Q: The target is acyl carrier protein from Enterobacteriaceae: MNTLKNILNDVFGISLSDIKDSSTLEELGLDSISIIEYQIETERAFNLKQGSLSFTNQDNFTSIMGKIKGVKNE

The starting nanobody, numbered sequentially along its chain, is: EVQLVESGGGLVQPGGSLRLSCAASGGLLSTGNVGWFRQAPGKEREFVAAIFFKYDYLAYADSVKGRFTISADNSKNTAYLQMNSLKPEDTAVYYCAKQVRVTQYDWGQGTLVTVSS

Predicted starting complex, target first:
């Protein structure tokens, strides 16, 4: 959870105080290109193969953590 | 600010191919993410494909995967979109864009692609 929020701050400059646990990527202001960049940085942070995740603009931190766990368990 | 000029659009039959070019001046394409977007009449602009130079990664919208290929020739400061197996639903104005920051892009003026029999 904190890793995901830190990437948003470090890569995109989104203030940690503006991030709600329920916020979707769309609500945080990410567009199609930024969502893909966030996916790649997340894959790197969790030592996943590049391209193994699949983020959408409707994802929030809970759904993203579920996707990460799914890739690690497979 | 990078200036972008798209070319290569035109009229093509269904199943045909076109190659779009995006020539850049005033700065290097390779310093940021580069994408192709398209806008059909009465619809919102939609993502087509992108190059992430930092990550050596290419991304595509599901609707074009396997048919479109994005590439770049950094010696010519030019990005390309190879479009194969074209369908009428690919008809749109195609825009090249270079990302400056999270939601800010330098945009070209667009090139029209019409897929019609």
């Amino acid at each position: 959870m904190n890793t995901l929020k830190n990437i948003l701050n470090d890569v995109f400059g989104i203030s940690l105080s503006d991030i709600k646990d329920s916020s979707t990527l769309e609500e945080l202001g990410l567009d199609s290109i930024s969502i893909i960049e966030y996916q790649i940085e997340t894959e790197r942070a969790f030592n996943l193969k590049q391209g193994s995740l699949s983020f959408t603009n409707q994802d929030n931190f809970t759904s993203i953590m579920g996707k990460i766990k799914g890739v690690k368990n497979e | 600010e990078v200036q972008l000029v798209e070319s290569g659009g035109g009229l093509v039959q269904p199943g045909g191919s076109l190659r779009l070019s995006c020539a850049a001046s005033g700065g290097l394409l390779s310093t940021g993410n580069v994408g192709w977007f398209r806008q059909a009449p009465g619809k919102e602009r939609e993502f087509v494909a992108a190059i992430f130079f930092k990550y050596d990664y290419l991304a595509y919208a599901d609707s074009v995967k396997g048919r479109f290929t994005i590439s770049a020739d950094n010696s010519k400061n030019t990005a390309y979109l190879q479009m194969n197996s074209l369908k009428p639903e690919d008809t749109a104005v195609y825009y090249c864009a270079k990302q400056v920051r999270v939601t800010q892009y330098d945009w070209g003026q667009g090139t029209l692609v019409t897929v019609s029999s």

A: All structures and binding effects described here are computed, not measured.

Q: What does Tyr55Asn + Tyr57His + Tyr105Phe do to the nanobody?

A: Computed binding drops sharply. In the parent, CDR2's Tyr55 hydrogen-bonds to the target's Glu37 and Glu41 and lies against Ile40 and Arg44. Neighboring Tyr57 covers target Ile36, Ile40, Gln50 and Gly51, while CDR3's Tyr105 touches Ile33 and hydrogen-bonds to Asp31. The variant has no reliable placement, so the damage cannot be traced to one replacement.

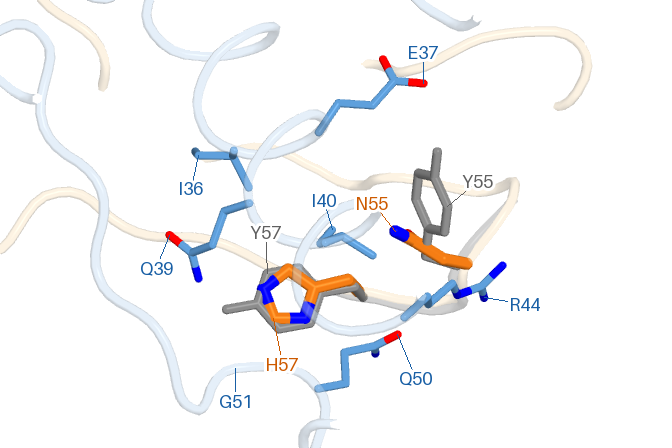
Tyr55Asn + Tyr57His overlaid on the parent's pose near target Glu37, Ile40 and Arg44, with old side chains gray, new ones orange and target residues blue. Here and below, any dashes link polar atoms that lie close in one sampled model; a bond that most other predictions lack is treated as absent in the text.

Q: And Phe52Arg + Tyr55Trp?

A: This design ranks far worse. CDR2's Phe52 normally rests on target Ile33, Ile36 and Glu37. Arginine would bring charge to a largely greasy patch, and tryptophan lacks Tyr55's hydroxyl, but without a dependable pose these remain guesses.

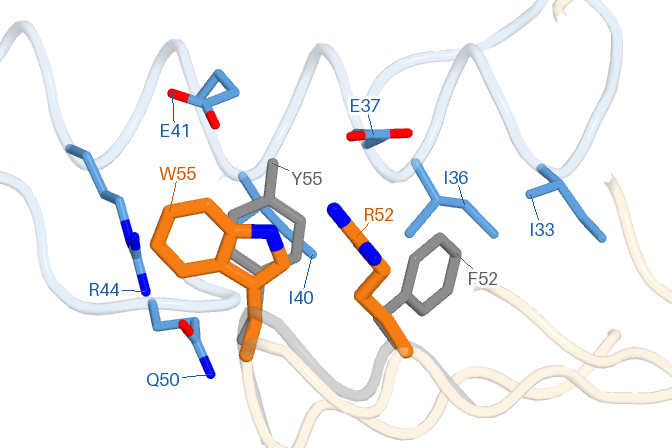
Phe52Arg + Tyr55Trp overlaid on the parent's pose near target Ile33, Ile36, Glu37 and Glu41.

Q: How does Tyr57Gly + Val102Leu + Tyr105Val fare?

A: Predicted binding is much weaker, and the docking is uncertain. Two aromatic contacts are removed together, while CDR3's Val102, which touches target Phe12, grows larger. The lost surface may be responsible.

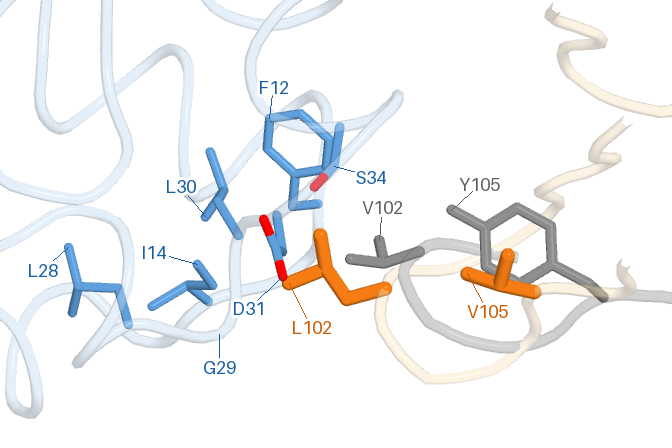
Val102Leu + Tyr105Val near target Phe12, Leu30 and Asp31.

Q: What about Ser30Asn + Leu58Thr?

A: Computed binding goes up, and this becomes the parent. Neither position, in CDR1 and CDR2 respectively, touches the target consistently before or after, so contacts do not explain the gain.

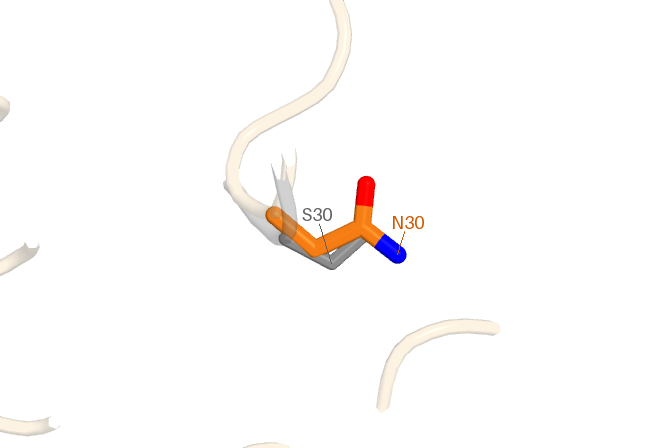
Ser30Asn, with no target residue close enough to draw.

Q: What happens with Tyr55Ile + Gln99Ser + Tyr105Lys?

A: The combination is computed to be highly unfavorable, with no trustworthy pose. All three original side chains form hydrogen bonds, CDR3's Gln99 doing so with target Ser34. Isoleucine cannot replace Tyr55's bonds, and serine may be too short to stand in for Gln99.

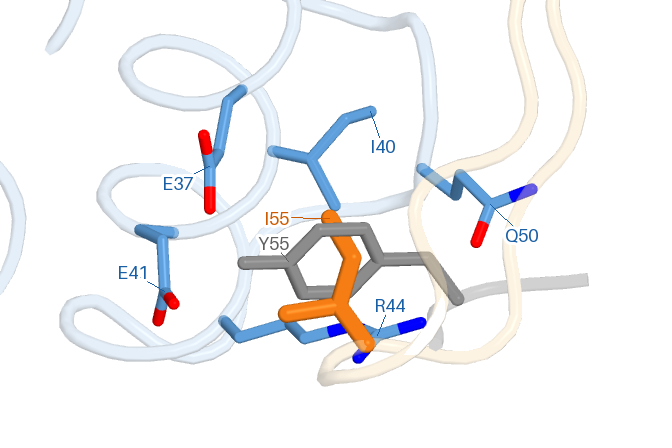
Tyr55Ile near target Glu37, Ile40, Glu41 and Arg44.

Q: And Tyr57Phe + Gln99Arg?

A: It ranks far below the parent. Phe57 keeps target Ile36 and Ile40 but loses Gln50. Arg99 reaches target Phe12 and forms a salt bridge with Glu37, yet the hydrogen bonds to Ser34 from binder position 99 and Val102's backbone both disappear. A new charge pair apparently need not compensate for disturbed contacts.

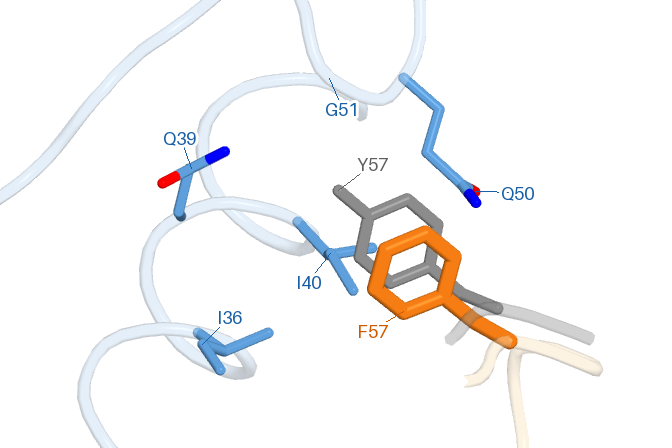
Tyr57Phe near target Ile36, Ile40 and Gln50.

Q: What comes of Tyr57Val + Thr103Arg?

A: Predicted binding is stronger, and both replacements carry forward. Val57 gives up target Ile36 but retains Ile40 and Gln50, so a ring seems dispensable there. In CDR3, Thr103 only grazed the target's loop at Gly29 and Asp31, whereas Arg103 lies against both and bonds to Asp31 through its backbone. Binder Val102 trades its hydrogen bond to Ser34 for simple contact. Either replacement could supply the gain.

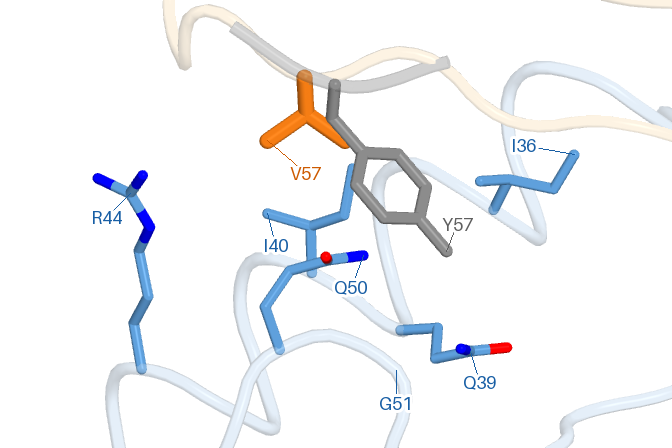
Tyr57Val near target Ile36, Ile40 and Gln50.

Q: What about Asn30Ser + Gly32Ser + Arg103Thr?

A: Computed binding is about unchanged, and the parent stays. Neither CDR1 position makes lasting contact. Thr103 still touches target Asp31 but loses Gly29 and the backbone bond. This suggests that arginine is not essential, though the other replacements could mask its loss.

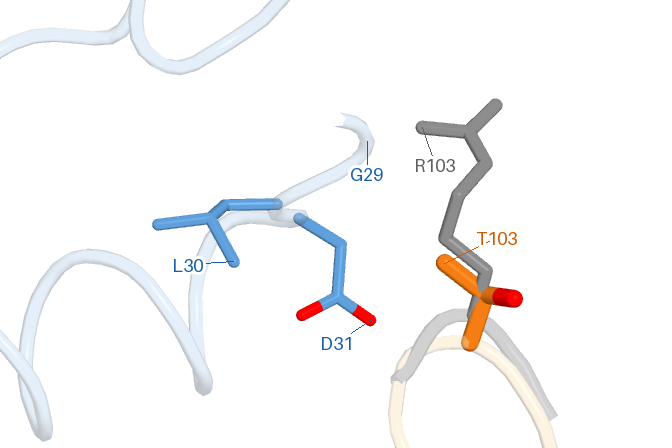
Arg103Thr near target Gly29, Leu30 and Asp31.

Q: How does Gly35Ile + Ala50Trp + Phe52Ile do?

A: Computed binding falls steeply, leaving the pose unresolved. The binder's Gly35, Ala50 and Phe52 all border target Ile33, the glycine only marginally. Enlarging the two small residues probably fills space that Ile33 needs, while Phe52's broad ring is lost too.

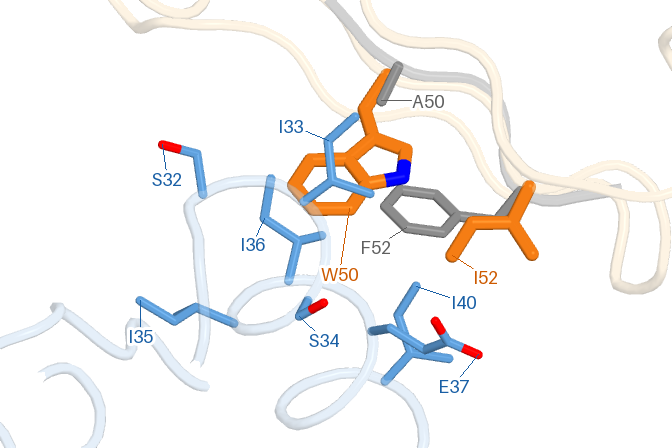
Ala50Trp + Phe52Ile overlaid on the parent's pose near target Ile33, Ile36 and Glu37.

Q: And Asn33Leu + Ala50Val?

A: The pair is computed to be strongly unfavorable. Both new side chains still touch target Ile33, but leucine cannot make the hydrogen bond from CDR1's Asn33 to target Glu37. Binder Gln99 also loses its bond to Ser34, and Val102 leaves Leu30 and Ser34. Extra bulk may be shifting the fit.

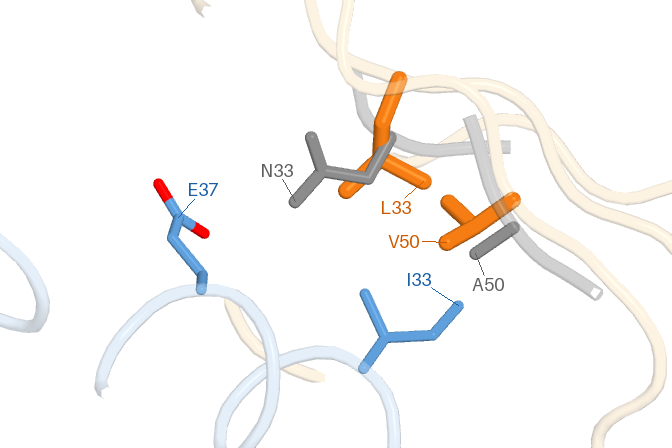
Asn33Leu + Ala50Val near target Ile33 and Glu37.

Q: What does Leu28Pro + Gly32Ser + Tyr105Phe do?

A: The design ranks better and becomes the parent. Phe105 stays against target Asp31 and Ile33 without tyrosine's hydrogen bond, suggesting that the ring matters more than the hydroxyl. Binder Val102 loses contact with Ser34. Pro28 and Ser32 make no steady target contact; they might stiffen CDR1, but the contacts do not account for the improvement.

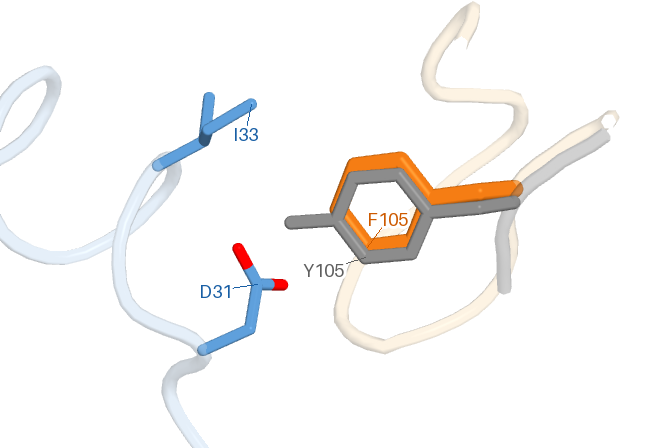
Tyr105Phe near target Asp31 and Ile33.

Q: What about Gly35Thr + Tyr55Ser?

A: Predicted binding weakens greatly, and no convincing pose emerges. Serine keeps a hydroxyl but probably cannot span target Glu37, Ile40, Glu41 and Arg44 as Tyr55 does. Thr35 may also crowd target Ile33.

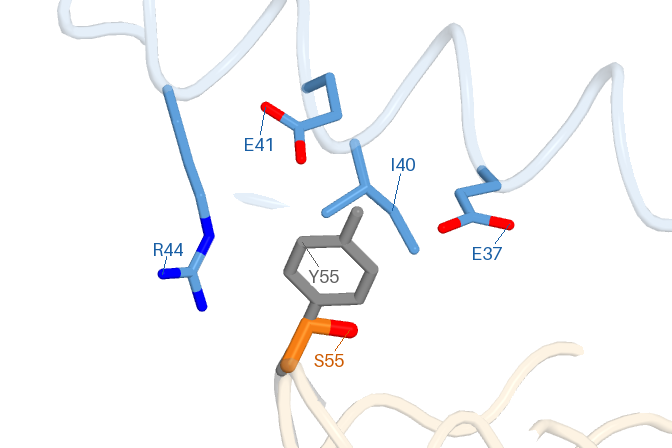
Tyr55Ser overlaid on the parent's pose near target Glu37, Ile40, Glu41 and Arg44.

Q: And Tyr55Phe + Arg101Lys + Phe105Leu?

A: That ranks much worse. Phe55 still meets target Ile40, Glu41 and Arg44, but Tyr55's bonds to both glutamates and its backbone bond to Arg44 vanish. Leu105 only brushes Asp31 and Ile33, and binder Gln99 and Arg103 lose their bonds to Asp31. CDR3's position 101 makes no steady contact either way. Both ends of the interface appear to loosen.

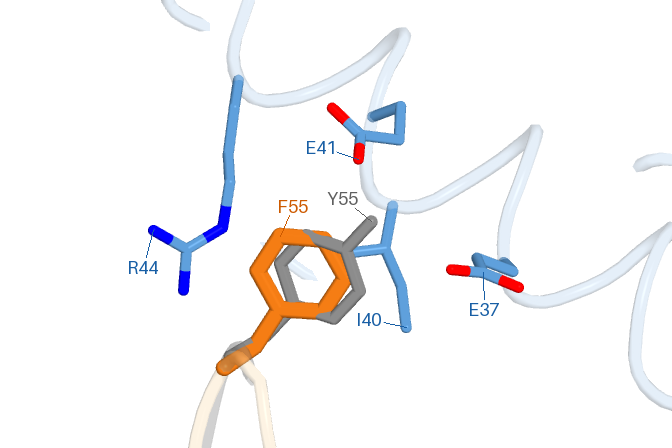
Tyr55Phe near target Glu37, Ile40, Glu41 and Arg44.

Q: How does Arg101Pro + Phe105Leu fare?

A: Computed binding goes down a long way. Leu105 keeps target Asp31 and Ile33, and Pro101 stays clear of the target. Although the binder's framework Phe37 gains target Ser32, its Phe47 and Ala50 lose Ile33, and Gln99 loses its bond to Asp31. Either the missing ring or a proline-bent CDR3 could be reseating the target.

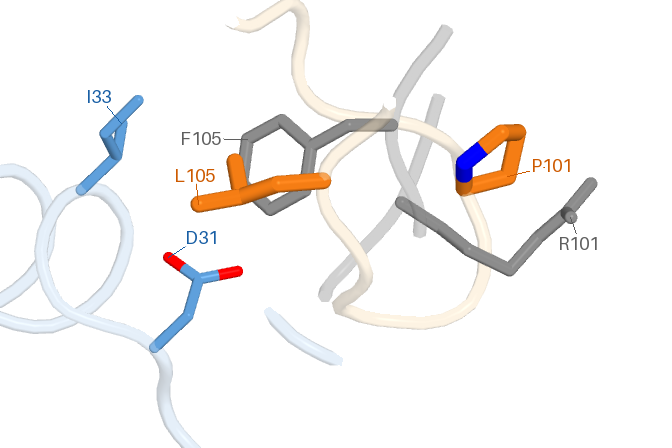
Arg101Pro + Phe105Leu near target Asp31 and Ile33.

Q: What happens with Asn33Gly + Phe52Met?

A: Predicted binding is far weaker, with no dependable placement. Glycine removes the side chain that bonds to target Glu37, and flexible methionine may poorly imitate Phe52's flat cover over Ile33, Ile36 and Ile40.

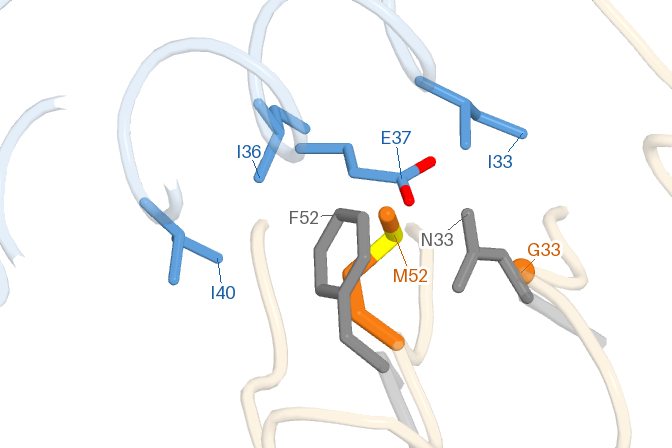
Asn33Gly + Phe52Met near target Ile33, Ile36, Glu37 and Ile40.

Q: And Asn33Phe + Phe105His?

A: It is computed to be very unfavorable. Phe33 touches target Ile33 but cannot bond to Glu37, and the more polar His105 makes no lasting contact. The binder's Ala50, Ala59 and Gln99 lose their respective links to Ile33, Ile36 and Ser34, suggesting a wider disruption.

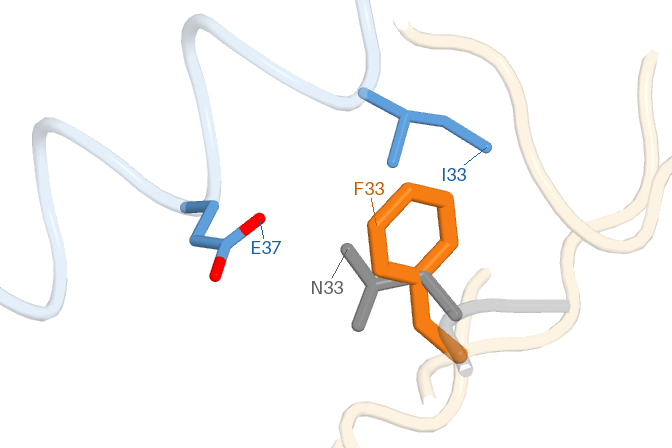
Asn33Phe near target Ile33 and Glu37.

Q: What about Phe52Lys + Arg101Tyr?

A: The design ranks far worse and has no reliable pose. Arg101 had no steady target contact, so suspicion falls on lysine replacing a ring among the target's isoleucines, though an effect on CDR3's shape remains possible.

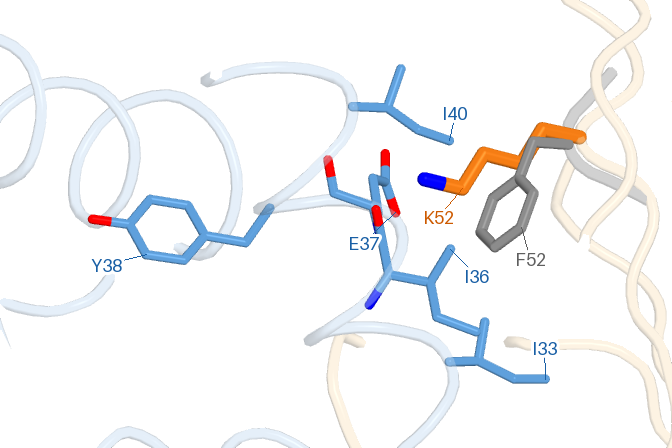
Phe52Lys overlaid on the parent's pose near target Ile33, Ile36, Glu37 and Ile40.

Q: Which design ranks best overall?

A: The one carrying Leu28Pro + Ser30Asn + Gly32Ser + Tyr57Val + Leu58Thr + Thr103Arg + Tyr105Phe. It ranks far above the start and has a confidently predicted interface.

Its sequence is: EVQLVESGGGLVQPGGSLRLSCAASGGPLNTSNVGWFRQAPGKEREFVAAIFFKYDVTAYADSVKGRFTISADNSKNTAYLQMNSLKPEDTAVYYCAKQVRVRQFDWGQGTLVTVSS

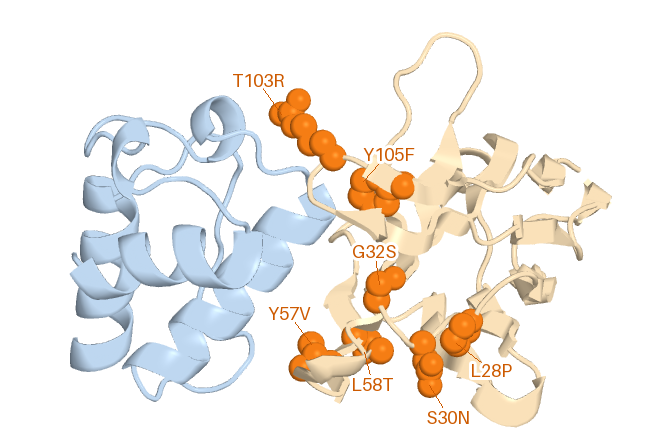
The whole final complex, with the target pale blue, the binder pale orange and side chains that differ from the start as orange spheres.

Q: What does this target want from a binder?

A: The predictions favor a close-fitting, hydrophobic cover for the target's helical Ile33, Ile36 and Ile40. The binder supplies it with aromatic Phe37, Phe47, Phe52 and Phe105, beside small Gly35, Ala50 and Ala59.

They also favor polar partners around that patch: Asn33 for target Glu37, Tyr55's ring and hydroxyl for Glu37 and Glu41, Lys54's positive charge for Glu41, and Gln99 for Asp31 and Ser34. The edges seem more tolerant: valine serves at binder position 57, and Arg103 meets the target's loop without appearing essential.

Since replacements always come in groups, individual effects remain inferred. Still, the predictions argue against enlarging binder positions 35 and 50, replacing Asn33, Phe52, Tyr55 or Gln99, and putting anything but phenylalanine or tyrosine at 105.